The target here is the competence protein ComK from Sporosarcina, a relative of the transcription factor that switches on DNA-uptake genes in Bacillus subtilis. Every structure and every verdict on binding below was computed; nothing was measured at the bench.

Target sequence (ComK): MELKKYRLDEDALALIPEFKNGRQFTKVLTRNGMLLVEEKQEEILNATLLYYGASLRGARDGAKSILGKIKKMPIMVNETLGHYWFPVISPAKPVCIWLALHHIISYESIDKTHTKVWLSGGSFIIVPISKKSLEEKIQRTCTLRYEIETRTARATEQIREQRTTYEVSKHSGQLNYTFQQVESKEYMNR
Starting design, a 66-residue minibinder: MTREELEAKADAAADRIIAELRRLREDDGDDDDGFYIVVQIYRTPNGDFKAKIFVYFIDDDDDDDD

In silico complex, binder last:
Amino acid sequence: MELKKYRLDEDALALIPEFKNGRQFTKVLTRNGMLLVEEKQEEILNATLLYYGASLRGARDGAKSILGKIKKMPIMVNETLGHYWFPVISPAKPVCIWLALHHIISYESIDKTHTKVWLSGGSFIIVPISKKSLEEKIQRTCTLRYEIETRTARATEQIREQRTTYEVSKHSGQLNYTFQQVESKEYMNR
Amino acid sequence: MTREELEAKADAAADRIIAELRRLREDDGDDDDGFYIVVQIYRTPNGDFKAKIFVYFIDDDDDDDD
Repeated sequence: MELKKYRLDEDALALIPEFKNGRQFTKVLTRNGMLLVEEKQEEILNATLLYYGASLRGARDGAKSILGKIKKMPIMVNETLGHYWFPVISPAKPVCIWLALHHIISYESIDKTHTKVWLSGGSFIIVPISKKSLEEKIQRTCTLRYEIETRTARATEQIREQRTTYEVSKHSGQLNYTFQQVESKEYMNR
Repeated sequence: MTREELEAKADAAADRIIAELRRLREDDGDDDDGFYIVVQIYRTPNGDFKAKIFVYFIDDDDDDDD
């Protein structure tokens, strides 16, 4: 199926460069089939990020702040959905294969230069990098995910604690009786 | 055929393709790390499973991505 525009969804597994009639397209490997899209891989990624109120440039800057300066930076597409994507080396051009971290089931070495990557739904890709190189790319993407999600969790807990304290203060006078709805504070009980 | 049987057949086919690609590249004396393979497993509208195998060749450039 041929599309002019596409945004990544839960079923998207990989972005593969494709040339048709001298123009660059993207084959999107999905659980439900293969899509041919009249956009470059980075255009698809950027369109998806714009839909969520961000941009590819912003996602790269954010990832750089966490991981430092590296080539072919992994990115967060959507934190709430847990969608993180990373590039695999494309030796000929700046265009490369992109993999969805959340769809990698397992991987195994073919030899020193190629690794088989099993994806959700039974599909697999044999990529032209060593298992060690792939593990490093996966590990960086997992580090990005861990840091972002941990920062969000800490901020959410701080806000919850502040709201709990404020609610107790607003119901003053009978402090201990109003906290019972949400409180988990040792000092208040008594 | 079950999905698992098709996966196994597609996996075996990919292995044979890799072996042949390496044999041909050894005869030329070239480095044969300039390819990748995509194996798509999918379900047709009538419920059958099918596999497609795509072989891509890439130029021999050193792109050390770290």

The starting design set one helix and two strands against the target. In the model, the helix ran past the target's G121, G122, W118 and K116, with the binder's D11 and D15 both in salt bridges to K116, and ended near D111, which the binder's R22 met with an opposite charge. The binder's first strand, F35 to I41, lay along the target's edge strand, sharing backbone hydrogen bonds with I126 and F124. Its second strand added F54 against M34, and Y56 against I16 and K27.

The first mutant carried a single substitution, I37->N, in the middle of the first strand. The modelled interaction became far weaker, so the starting design remained the running best. I37 had paired with the target's I126 through its backbone and rested its side chain on the same residue. N37 could not be placed with any confidence. A likely reason is polarity: asparagine offers a polar group where the target presents a greasy isoleucine.

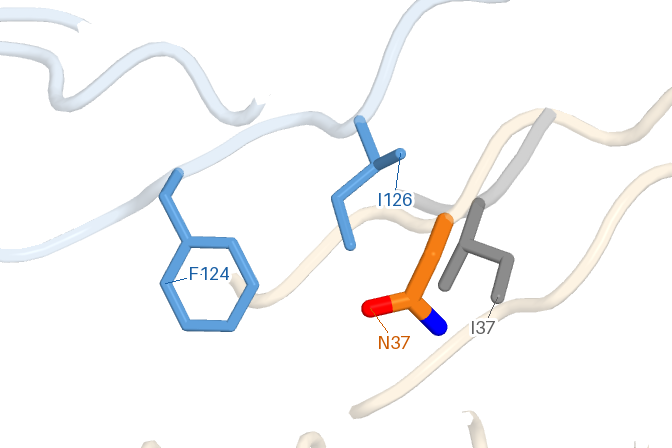
I37->N beside the target's F124 and I126, with the old side chain in gray, the new one in orange and the target's residues in blue. Throughout, dashed lines are the polar contacts of just the one model drawn; some don't hold up in repeat predictions, and the text doesn't count them.

Next came Y36->V with Y42->Q, both on the first strand. This mutant showed a plain predicted loss and was not kept. Y36 had covered the target's I16, I97 and P128; V36 kept the last two, gave up I16 and met I125. Q42 settled against G33, which Y42 had only grazed, and the binder's Q40 gained a hydrogen bond to G33's backbone. The smaller side chain at 36 may have covered less of the greasy surface, but the pair cannot be separated.

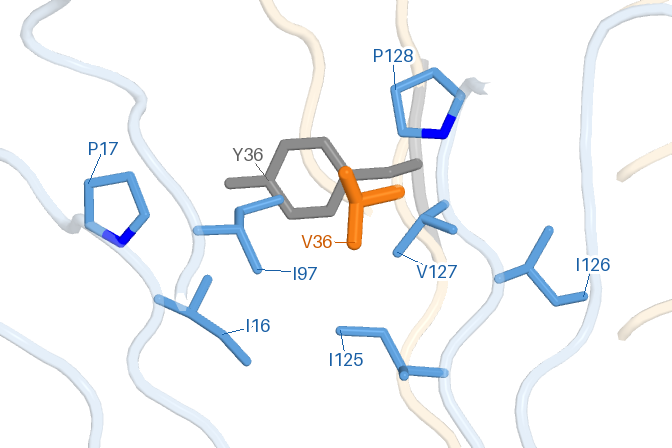
Y36->V near the target's I16, I97, I125 and P128.

The third mutant paired I18->L on the helix with F35->L at the start of the first strand. It brought a large predicted loss, and the running best was unchanged. L18 actually touched more than I18 had, adding the target's I110 and H114 to I126. L35 kept its backbone hydrogen bond to H114, but its side chain no longer lay against that histidine, and the binder's R22 lost its own hydrogen bond there. Losing the aromatic ring at 35 may have mattered, though the test does not isolate it.

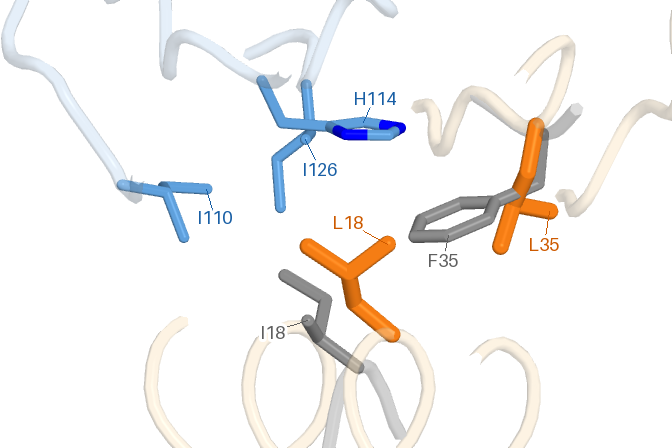
I18->L and F35->L around the target's I110, H114 and I126.

R3->N, near the start of the helix, was then combined with I41->K, at the far end of the first strand's contact. The modelled interaction weakened greatly, and the starting design stayed in place. R3 had rested on the target's G121, while N3 found no lasting partner. K41 held on to G122 and the backbone hydrogen bond to S123 but lost its side-chain contact with S123. Further along the helix, D11 lost both its salt bridge to K116 and its contact with W118. The contacts do not show which substitution was responsible.

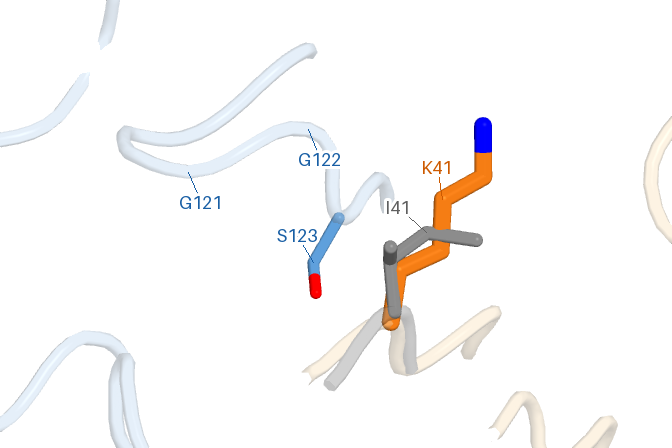
I41->K next to the target's G121, G122 and S123.

Another double mutant joined R3->K to F35->N. Again the predicted loss was large, and the running best stood. Neither new side chain could be placed reliably, so the former contacts with the target's G121 and H114 cannot be assumed to survive. Asparagine has no aromatic ring to lay against H114, which may explain part of the loss, although K3 changed at the same time.

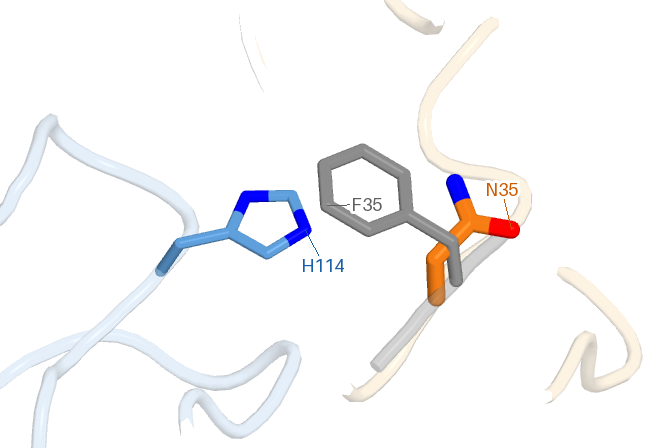
F35->N beside the target's H114.

Y56->V, alone on the second strand, left the predicted binding about the same, and it was not carried forward. Y56 had leaned on the target's I16 and hydrogen-bonded to K27; V56 did no more than brush I16 and P17. Meanwhile the binder's Y36 left I16, touched V88 and gained hydrogen bonds to the backbones of V95 and I97. Those new contacts may have offset the lost ones.

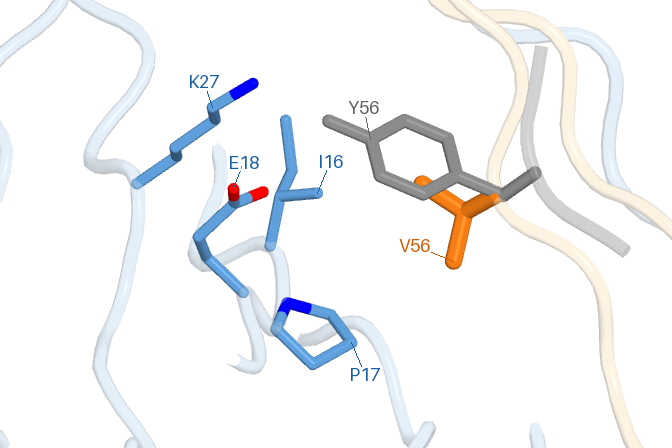
Y56->V near the target's I16, P17, E18 and K27.

With I18->R, a single substitution on the helix, the model predicted a far weaker interaction, and the running best did not change. I18 had sat against the target's I126. R18 turned to I110 and formed a salt bridge with D111, while the binder's D15 lost its salt bridge to K116. The new ion pair evidently did not make up for what went missing, perhaps because a charged side chain suits the greasy I126 poorly.

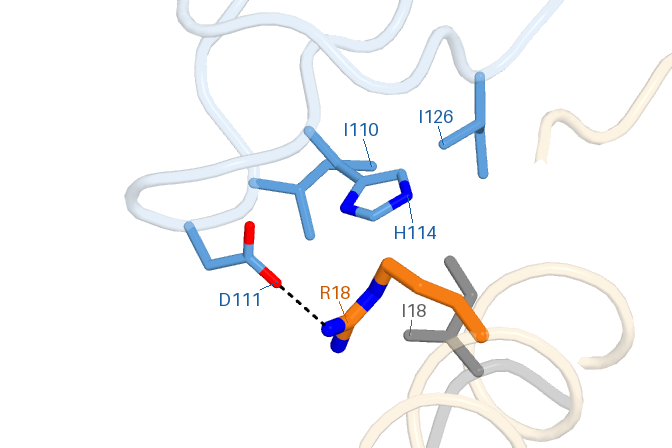
I18->R among the target's I110, D111, H114 and I126.

E7->I on the helix came together with D65->N in the tail. This mutant earned a plain predicted gain and became the running best. E7 had touched only the target's G122; I7 kept that contact and added W118. D65 had rested on K72, and N65 made no steady contact. The greasy side chain at 7 probably suited the tryptophan better than a charged one, though the two substitutions were never tested apart.

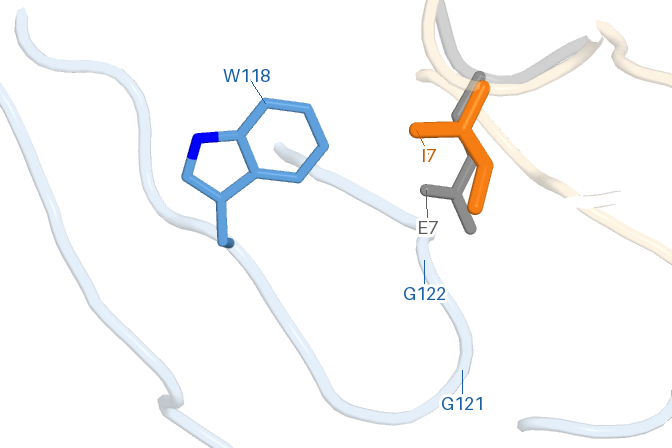
E7->I near the target's W118, G121 and G122.

Built on that design, D11->E and R22->D changed two charged helix positions. The modelled interaction grew far weaker, and both were dropped. E11 still bridged to the target's K116 and touched W118 and F124, but its longer side chain came close to E108, another acid. D22 replaced a salt bridge to D111 with two negative charges near each other. Repulsion between like charges is a reasonable explanation, with the share of each substitution unknown.

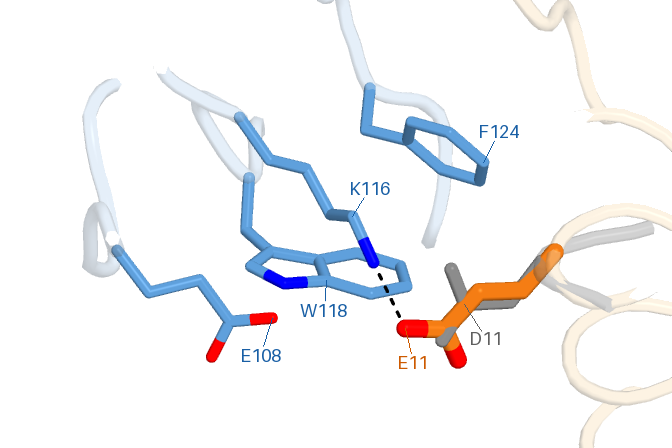
D11->E beside the target's E108, K116, W118 and F124.

I7->P on the helix and I58->Y, just past the second strand, were tried together. They gave a large predicted loss, leaving the running best as it was. P7 kept the target's G122 but lost W118. Y58 stayed on V95 and P128 yet left K93, to which the binder's D60 also lost its salt bridge. Proline generally fits badly inside a helix, which may have contributed.

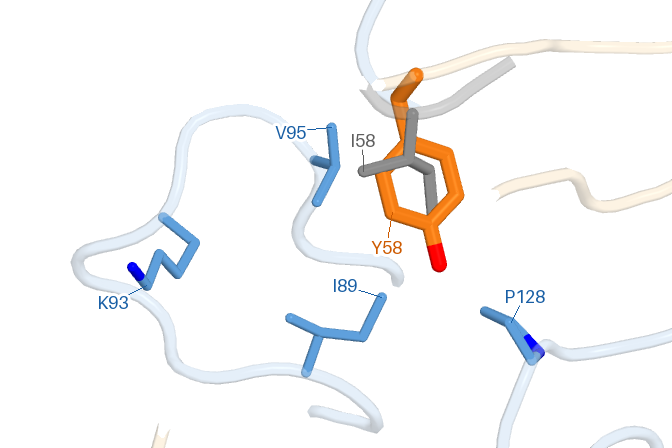
I58->Y around the target's I89, K93, V95 and P128.

I7->L and D15->Y, both on the helix, followed. The prediction fell sharply once more, and neither was adopted. L7 touched the target's G122 but not W118, and the binder's D11 lost W118 as well. Y15 exchanged the salt bridge with K116 for contact with I110. Removing a negative charge that faced a lysine probably hurt, but the change at 7 may have done so too.

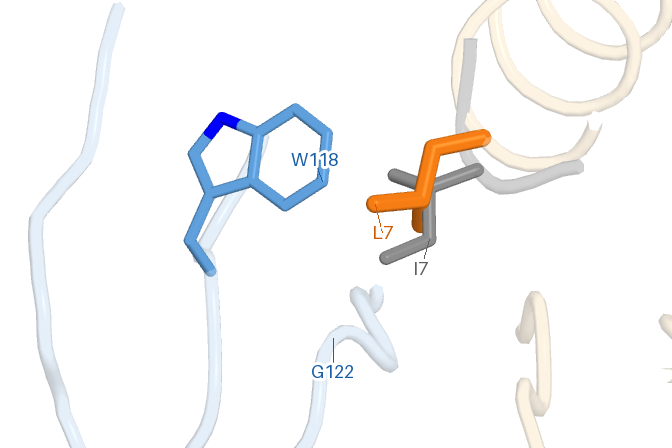
I7->L beside the target's W118 and G122.

D33->V, in the loop before the first strand, accompanied F35->I. The modelled interaction was far weaker, so the running best held. V33 lost the contact D33 had made with the target's T113. I35 preserved the backbone hydrogen bond to H114 but not the side-chain contact, and the binder's I18 moved from I126 to H114. As isoleucine is greasy but not aromatic, the missing ring is a plausible cause, not an isolated one.

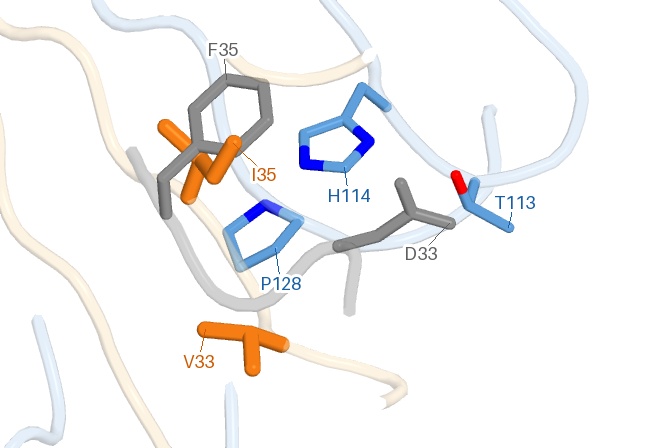
D33->V and F35->I near the target's T113, H114 and P128.

Q40->A, a lone substitution on the first strand, produced a plain predicted gain and was carried forward as the new running best. Q40 had lain against the target's L29 and G33; A40 touched M34 instead. Y42 then settled on N32 and G33, and Y56 exchanged its hydrogen bond with K27 for one with E18. A small, nonpolar side chain may simply have suited M34 better than a polar amide.

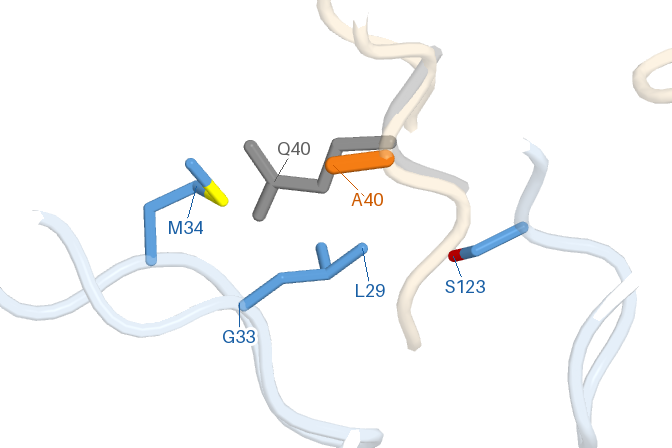
Q40->A near the target's L29, G33, M34 and S123.

Y36->T on the first strand was paired with K52->D on the second. Predicted binding was about level with the running best, which was retained. T36 kept the target's I97 and gained I125 but lost I16 and P128, while the binder's V38 picked up L29 and M34. Position 52 had no steady contact before or after. The contacts gained by V38 may have balanced those lost at 36.

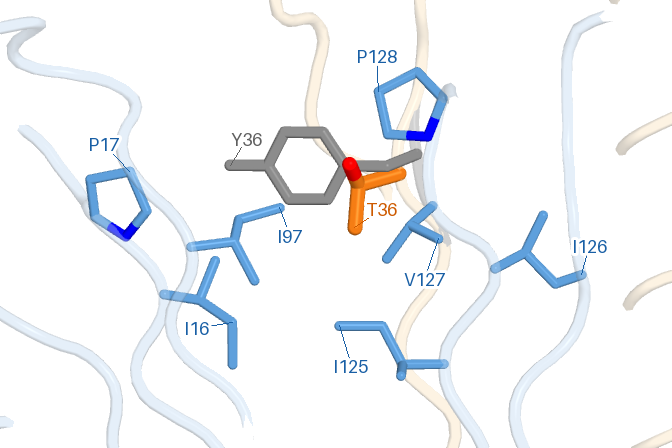
Y36->T near the target's I16, I97, I125 and P128.

I18->Y on the helix was joined by D32->L in the loop. The modelled interaction became plainly stronger, and this mutant took over as the running best. Y18 kept the target's I110 and I126, added contacts with D111 and H114, and formed hydrogen bonds to both. L32, like D32, only skimmed T113 and H114. Tyrosine can cover greasy residues and also hydrogen-bond, which probably helped, though L32 arrived with it.

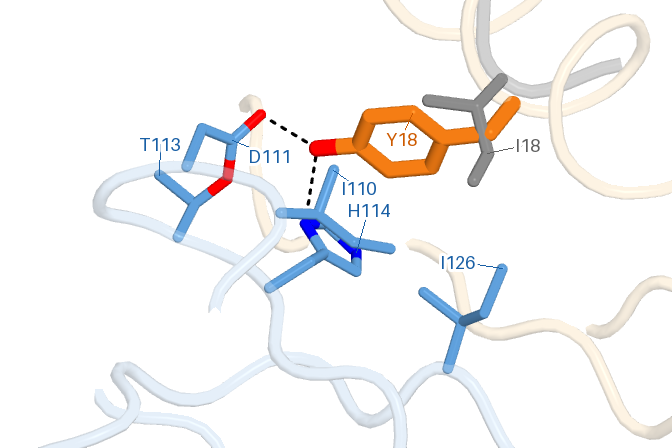
I18->Y among the target's I110, D111, T113, H114 and I126.

That last mutant was the overall best, with a predicted interaction far stronger than the starting design's and a confidently modelled interface. It carried E7->I, I18->Y, D32->L, Q40->A and D65->N.

Final design: MTREELIAKADAAADRIYAELRRLREDDGDDLDGFYIVVAIYRTPNGDFKAKIFVYFIDDDDDDND

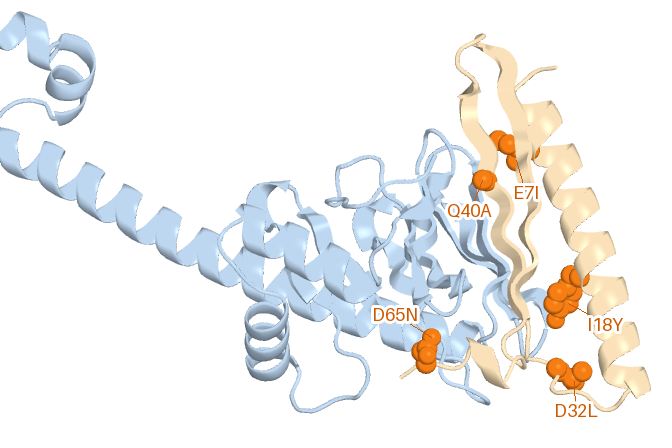
The whole final complex, with the target in pale blue, the binder in pale orange and the changed side chains as orange spheres.

For this target, the predictions favor a binder whose first strand pairs with the target's edge strand and keeps greasy side chains there. I37 should stay nonpolar against I126, since asparagine alone cost a great deal. F35 looks best left aromatic against H114: leucine, asparagine and isoleucine all came with large losses, though always beside another change. Position 40 favors something small and nonpolar near M34, a result that stands on its own. Positions 36 and 56 seem more forgiving, as threonine at 36 and valine at 56 roughly held level, while valine at 36 did worse alongside a second change.

On the helix, position 18 wants a side chain that can reach I126 and also satisfy D111 and H114. Tyrosine did so in the best design, whereas arginine alone was a large loss. Position 7 favors isoleucine against W118 and G122; leucine and proline fared badly there, but only in pairs. The charges deserve the most care: acids at 11 and 15 face K116, and a basic residue at 22 faces D111. What to avoid, on these predictions, is an acid brought near E108 or D111, a polar side chain against I126, and the assumption that one new salt bridge will repay a lost greasy contact.